Client: The site on this head decoration protein mixes greasy side chains with polar loops, so a binder has to cover the former without stranding the hydrogen-bonding groups of the latter. How can a 75-residue minibinder do both?

The target is: MSNTFAPFGFSQHRGTGSAPTYEQTPRSIALTAGAIYAGDPVTSQADGTIAQSVAGTTQIAGIFVGCEYVSATLNRKVWSPYWPGSGSALANTTVTGYVINDPNAQFLCQSGNAGSPVAATDVGANINFAIGTGNALNGLSGAYANQATIATTATLPFRIVAVVTAPPGSNGTDSASNGNWIVVAFNNVDTKSLTGIV

The starting binder is: SHHHYAEVQRKMYQRLYEELIAELNEINLSNEEDYQDFFRFLWEMSRKYTEVEVLIIIKQINYMLVQRVKEHRNQ

A model of the two together, with the target as the first chain:
């Protein structure tokens, strides 16, 4: 049985405890920036803004969870799970994205649909991502963990914390198949990296 | 008991699925605000729950709505 490949980005994952969500850091998005979807990794830009990460980026700013902007079509401030891209906001207004960058944050994500699944023996290794294709209908990321990049390399953005094996099924919990779900933590994020940004 | 506990959990997840399907079936696919509000609702639910069974249901419903919107646009 194989998992359905339907990536959803990096979805906030909570352990047991009293804090149901991670704090979100507001960050500027350039009016001309390309689309950014909920669950995307984002990267700090030289101008102080964030943008969707390029696949394979090693140091990321965090995970995007939504934004606020003054809609050019509605002529009012809106909150959205995604930034739709250049032309979406009125000129001379600010676009504010919200990012999870807590060093302790963990995320559920899907592995890629090729190669081999992420195995229990890969827990503790580091991993990079593919950015995928976001969905403009629901605003959700298409990003997923790229198991071809599993290594102990210190600069990789995520660390594998767990493989999800329950409940039985083909939605992502078949750990013997590609597209399996895993839990990752940040490894190389701006708030945790020893290397600063300019 | 073990069997009773599993039966109660299964009934809870089935009820959630059926409630979400009923709401999905009431969506006006010609009204972008209507289905966008439901996508936002599903997204907020997915952030509140850690149970993998619940997240699977939410993703299934989300996928169904995406397909229904696409099919509606092609008609």
């Amino acid at each position: 049985m194989s998992n359905t490949f339907a990536p959803f980005g990096f979805s906030q994952h909570r352990g047991t405890g009293s804090a149901p969500t991670y704090e979100q850091t507001p960050r500027s998005i350039a009016l001309t920036a390309g689309a950014i979807y909920a669950g995307d990794p984002v990267t700090s830009q030289a101008d102080g803004t964030i943008a969707q990460s390029v696949a394979g980026t090693t140091q990321i700013a965090g995970i995007f969870v939504g934004c606020e902007y003054v809609s050019a079509t509605l002529n009012r401030k809106v909150w959205s799970p995604y930034w739709p891209g250049s032309g979406s906001a009125l000129a001379n207004t600010t676009v504010t994205g919200y990012v999870i960058n807590d060093p302790n944050a963990q995320f559920l994500c899907q592995s890629g649909n090729a190669g081999s699944p992420v195995a229990a023996t890969d827990v503790g290794a580091n991993i990079n991502f593919a950015i995928g294709t976001g969905n403009a209908l629901n605003g959700l990321s298409g990003a997923y963990a790229n198991q071809a990049t599993i290594a102990t390399t210190a600069t990789l953005p995520f660390r594998i914390v767990a493989v999800v094996t329950a409940p039985p099924g083909s939605n992502g919990t078949d750990s013997a198949s590609n597209g399996n779900w895993i839990v990752v933590a940040f490894n190389n994020v701006d708030t945790k990296s020893l290397t600063g940004i300019v | 008991s073990h069997h009773h506990y599993a039966e109660v959990q299964r009934k809870m997840y089935q009820r959630l699925y059926e409630e979400l399907i009923a709401e999905l079936n009431e969506i006006n696919l010609s009204n972008e605000e209507d289905y966008q509000d439901f996508f936002r609702f599903l997204w907020e639910m997915s952030r509140k729950y850690t149970e993998v069974e619940v997240l699977i249901i939410i993703k299934q419903i989300n996928y169904m709505l995406v397909q229904r919107v696409k099919e509606h646009r092609n008609q």

Consultant: Every structure and binding verdict here comes from computation rather than experiment. At the start, the binder's second helix lays Phe39 against target Leu137 and Asn138, and Trp43 against a patch around target Trp79. Its third helix reaches target Phe8, Pro167 and Trp181.

Client: What verdict would you give Lys48Gly/Val52Ala?

Consultant: Unfavourable; predicted binding goes down. Binder Val52, in the third helix, rests on target Val164, Pro167 and Trp181, a patch that alanine only grazes. Binder Lys48 has no lasting contact, and glycine merely brushes target Gln12 and Pro20. Lost packing or a floppier second helix could be responsible, but this mutant cannot separate them.

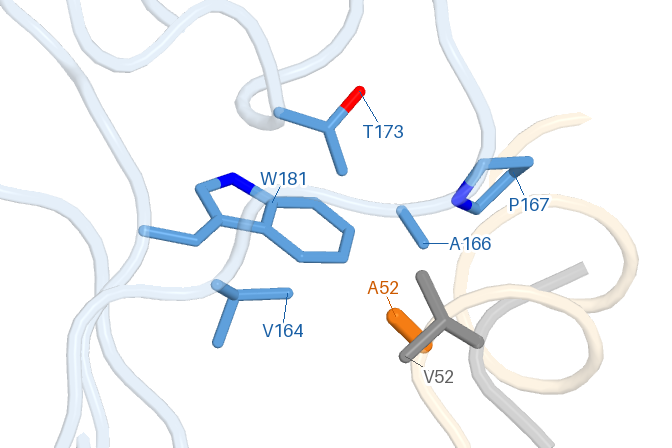
Val52Ala near target Val164, Pro167 and Trp181, with the old side chain gray, the new one orange and target residues blue. Dashes in these pictures mark polar contacts in a single prediction; some don't hold up in repeat predictions, and the text doesn't count them.

Client: Would Val66His compromise the binder's hold?

Consultant: Yes, the predicted hold is far weaker. Binder Val66, in the third helix, skims target Asn135, Leu137 and Asn138. The mutant has no reliable placement, so I can only infer that a larger, polar ring fits poorly beside this loop.

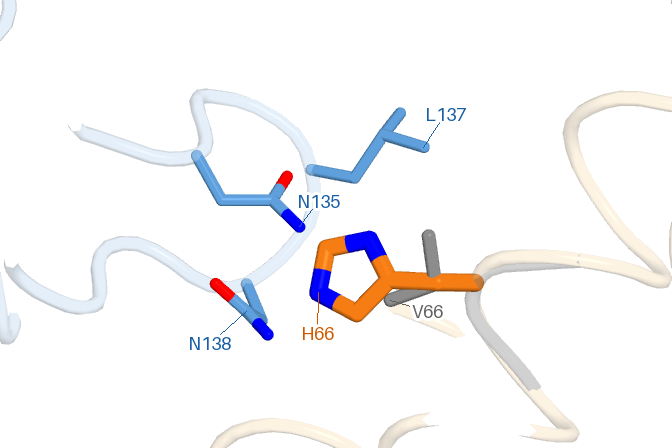
Val66His overlaid on the earlier design's pose, beside target Asn135, Leu137 and Asn138.

Client: Would Phe39Asp/Leu55Val bind less well than the best design so far?

Consultant: Yes, it is predicted to bind much less well. Binder Phe39 covers target Leu137 and Asn138, while binder Leu55, in the third helix, just reaches target Leu108. Replacing an aromatic face with a charge looks costly, but the mutant's position is uncertain and either swap could contribute.

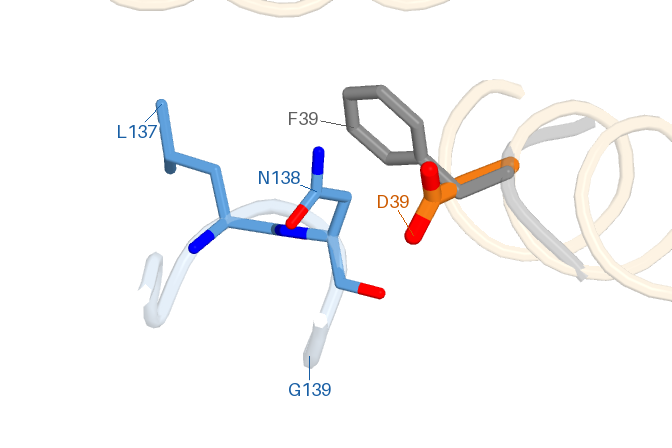
Phe39Asp overlaid on the earlier design's pose, beside target Leu137 and Asn138.

Client: Does Lys59His bind more tightly?

Consultant: Yes, modelled binding is tighter, making this the best design so far. In the binder's third helix, Lys59 lies against target Phe8 and Trp181. Histidine keeps the Phe8 contact and adds packing and a hydrogen bond with target Ser11, so a polar ring seems to suit this mixed surface. Elsewhere, binder Trp43 and Arg47 gain packing and Thr50 gains a backbone hydrogen bond with target Arg14, while binder Lys70 eases off target Leu137.

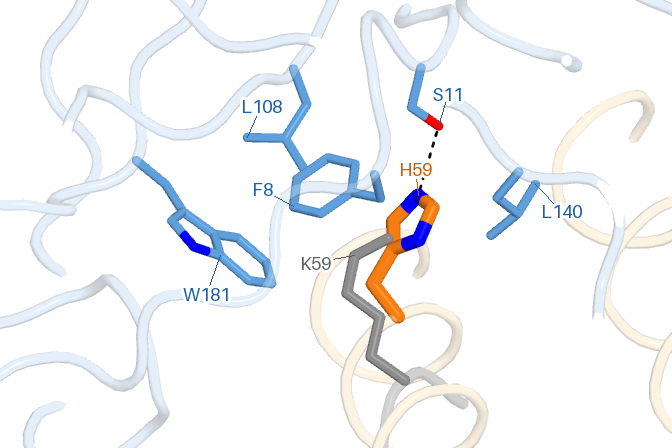
Lys59His among target Phe8, Ser11 and Trp181.

Client: Can you tell me whether adding Thr50Glu damages the interface?

Consultant: Predicted binding holds level, so the swap is not kept. Binder Thr50, in the loop between these helices, nestles against target Gln12, His13 and Arg14. Glutamate gives up the hydrogen bonds to Arg14 but still leans on it and keeps a backbone hydrogen bond to His13, which may be enough.

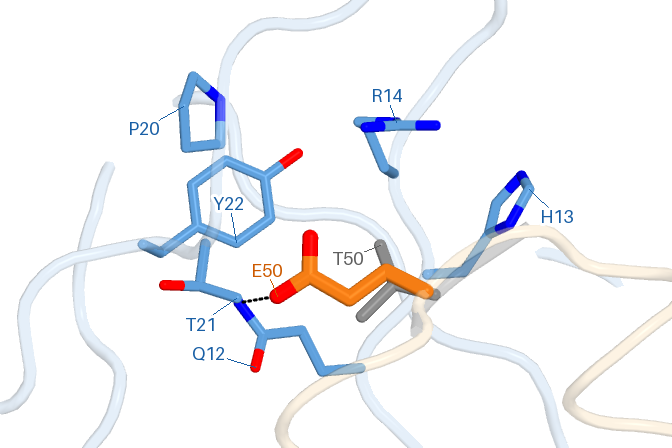
Thr50Glu beside target Gln12, His13 and Arg14.

Client: Does Arg47Gln hold on more tightly?

Consultant: Seemingly not; its computed grip stays similar, and arginine stays. Binder Arg47, in the second helix, hydrogen-bonds to target Gln24 and lies against Trp79. Glutamine bonds to target Gln12 instead, apparently an even trade.

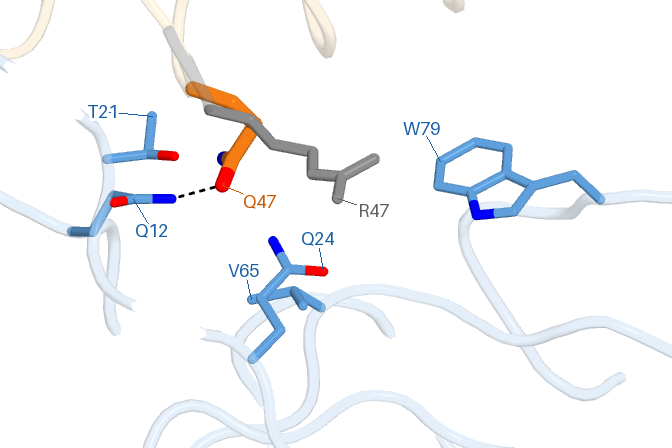
Arg47Gln with target Gln12, Gln24 and Trp79.

Client: What is your verdict on Asn62Ser?

Consultant: Neutral; predicted binding is flat, so asparagine stays. At this position in the binder's third helix, both side chains hydrogen-bond to target Asn138, suggesting that a small hydroxyl can stand in for the amide.

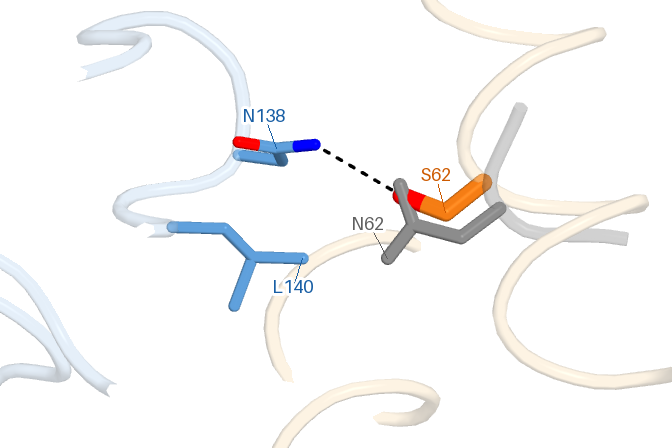
Asn62Ser beside target Asn138 and Leu140.

Client: Would Phe39His loosen the hold?

Consultant: Yes, severely, according to the prediction. Histidine still meets target Asn138, but exchanges packing on target Leu137 for a hydrogen bond to its backbone. Binder Arg40 and Arg47 lose their contacts with target Trp79, despite new packing by binder Trp43, Asn62 and Val66. Together with the aspartate mutant, this suggests that position 39 needs a nonpolar face.

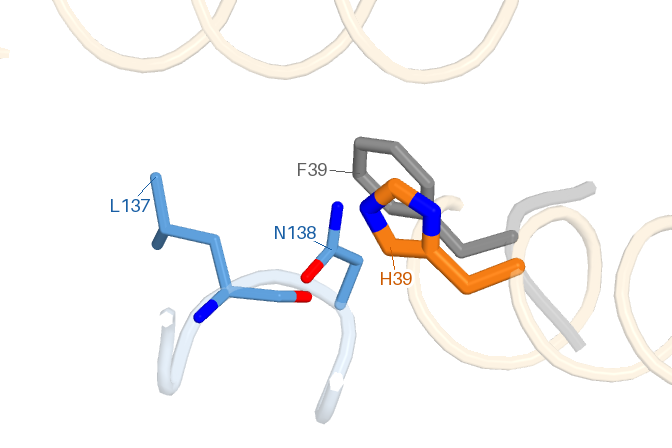
Phe39His beside target Leu137 and Asn138.

Client: Would Leu55Glu bind less well?

Consultant: Yes, its expected binding is weaker. In the best design so far, binder Leu55 sits against target His13 and Leu108. Glutamate keeps Leu108 and hydrogen-bonds to target Ser11, but loses His13, and the backbone-to-backbone bond between binder Thr50 and target Arg14 disappears. The new bond probably cannot repay the cost of drawing a charge out of water.

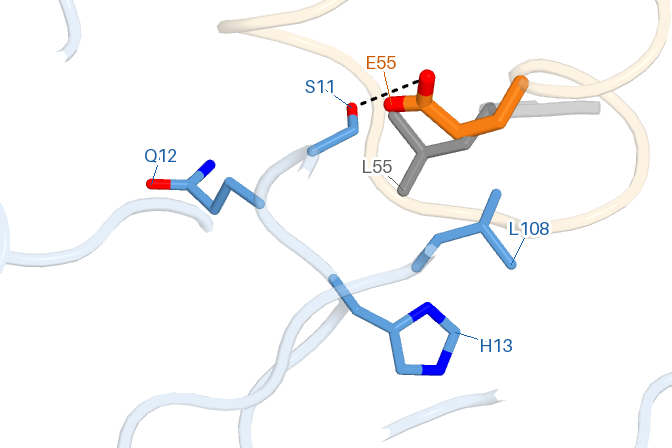
Leu55Glu among target Ser11, His13 and Leu108.

Client: Does Asn62Met bind more tightly than the best design so far?

Consultant: No; predicted binding is far weaker. No trustworthy arrangement of the complex emerges, so the reason is a guess. Asparagine and serine both hydrogen-bond to target Asn138, whereas methionine is longer and a poor partner for an amide.

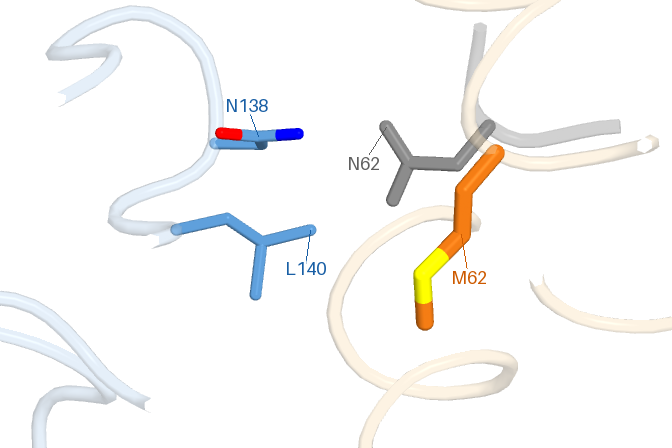
Asn62Met with target Asn138 and Leu140.

Client: Does Gln36Val/Arg47Ser damage the interface?

Consultant: Yes, modelled binding suffers. Binder Gln36, in the second helix, hydrogen-bonds to the backbone of target Leu137, which valine's side chain cannot do. Serine at 47 loses target Gln24 and Trp79 and only brushes Gln12 and Thr21, while binder Arg40 stops packing against Trp79. Both replacements may be too short, though their shares of the loss are unknown.

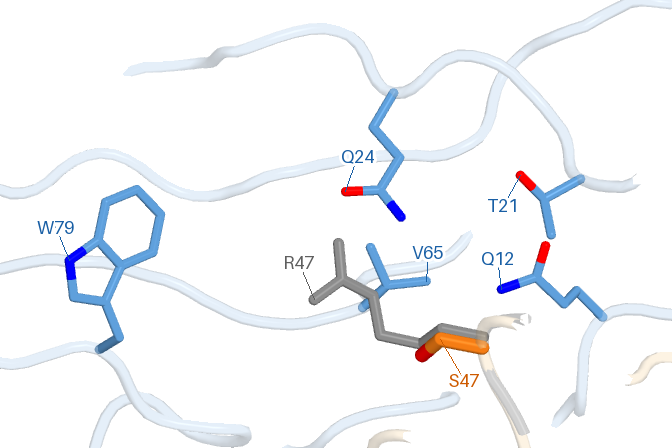
Arg47Ser with target Gln12, Thr21, Gln24 and Trp79.

Client: Does Trp43Phe/Arg47Gln hold on more tightly?

Consultant: Seemingly yes; its predicted grip improves, and it becomes the best design so far. Binder Trp43 hydrogen-bonds to the backbone of target Val65 and contacts Trp79, Ser80 and Pro81. Phenylalanine gives up that bond and settles among target Ala38, Trp79, Pro81 and Leu140. Binder Gln47 again bonds to target Gln12. Since Arg47Gln alone is neutral, the gain probably comes from the smaller ring fitting this nonpolar patch, although the swaps could cooperate.

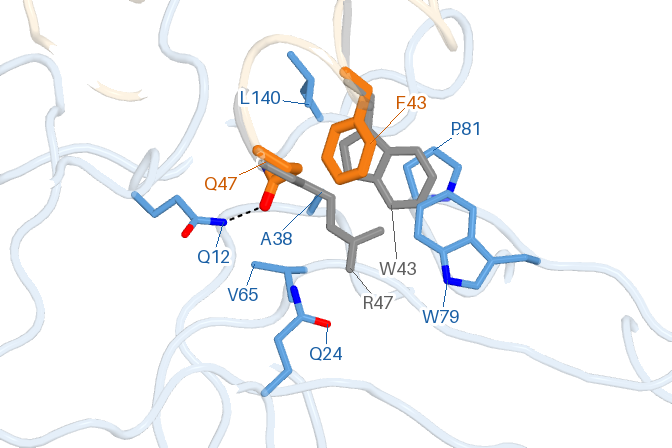
Trp43Phe/Arg47Gln with target Gln12, Ala38, Trp79, Pro81 and Leu140.

Client: How would you judge adding Lys70Glu?

Consultant: Neutral; computed binding is flat, and lysine stays. Binder Lys70, in the third helix, grazes target Leu137, and glutamate lies more closely against it. That may be offset by binder Arg40 losing its hydrogen bond to target Trp79, and binder His59 its packing on target Ser11.

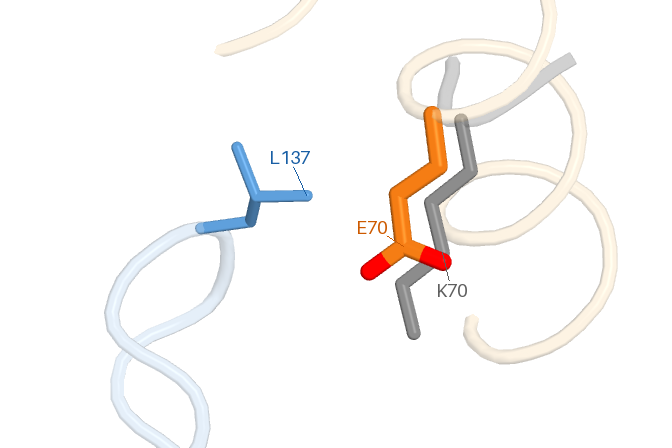
Lys70Glu beside target Leu137.

Client: Would Glu51Asp compromise the hold?

Consultant: Unlikely; the predicted hold stays about the same, so the swap is set aside. Binder Glu51, in the loop, hardly meets target His13, and aspartate only skims His13, Arg14 and Gly17. Shortening such a peripheral acid seems to matter little.

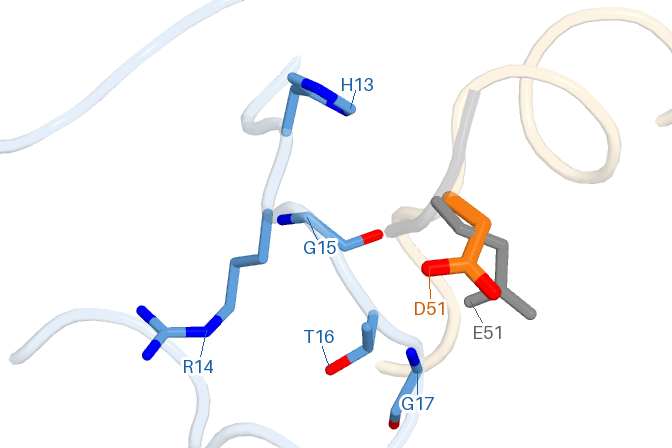
Glu51Asp near target His13, Arg14 and Gly17.

Client: Would Lys48Arg/Arg73Met bind less well?

Consultant: No, about as well in the prediction, and neither swap is kept. Before and after, binder position 48 only brushes target Thr21, and position 73, in the third helix, only brushes target Leu137. Binder Lys70 gains packing on Leu137 while His59 loses it on target Ser11, shifts that may cancel.

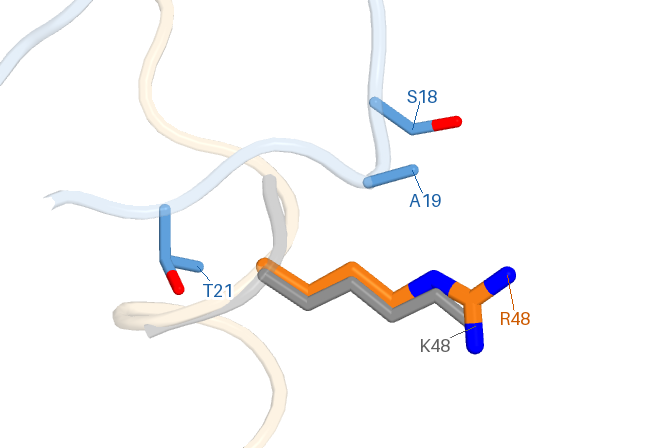
Lys48Arg near target Ser18, Ala19 and Thr21.

Client: Which design comes out best overall?

Consultant: The one carrying Trp43Phe/Arg47Gln/Lys59His. It is predicted to bind far better than the start, with a confidently modelled interface.

Its sequence is: SHHHYAEVQRKMYQRLYEELIAELNEINLSNEEDYQDFFRFLFEMSQKYTEVEVLIIIHQINYMLVQRVKEHRNQ

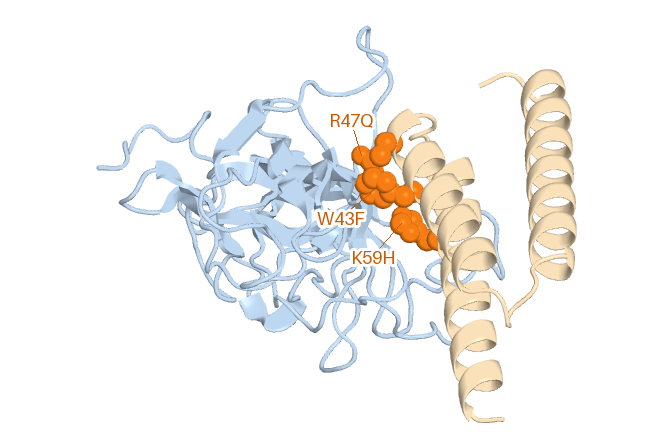
The whole final complex, with the target pale blue, the binder pale orange and side chains that differ from the start as orange spheres.

Client: So what does this target want from a binder?

Consultant: The predictions favor nonpolar rings on the second helix: binder Phe39 against target Leu137 and Asn138, and binder Phe43 against the patch around target Trp79. On the third helix, they favor binder His59, which combines packing against target Phe8 and Trp181 with a hydrogen bond to Ser11. Binder Val52, Leu55 and Ile56 supply aliphatic cover for target Val164, Leu108 and Trp181, respectively.

Around that packing, they favor a compact hydrogen-bonding residue, asparagine or serine, at binder position 62, while binder Gln36, Arg40 and Thr50 bond to the target's backbone. Binder positions 50, 51, 70 and 73 tolerate the swaps tried, and 47 accepts arginine or glutamine.

They argue against polar replacements at 39, glutamate at 55, methionine at 62 and histidine at 66. Less certainly, because those swaps come in pairs, they discourage trimming the side chains at 36 and 52. A new hydrogen bond appears to help when it adds to the packing, but not when it displaces nonpolar contact.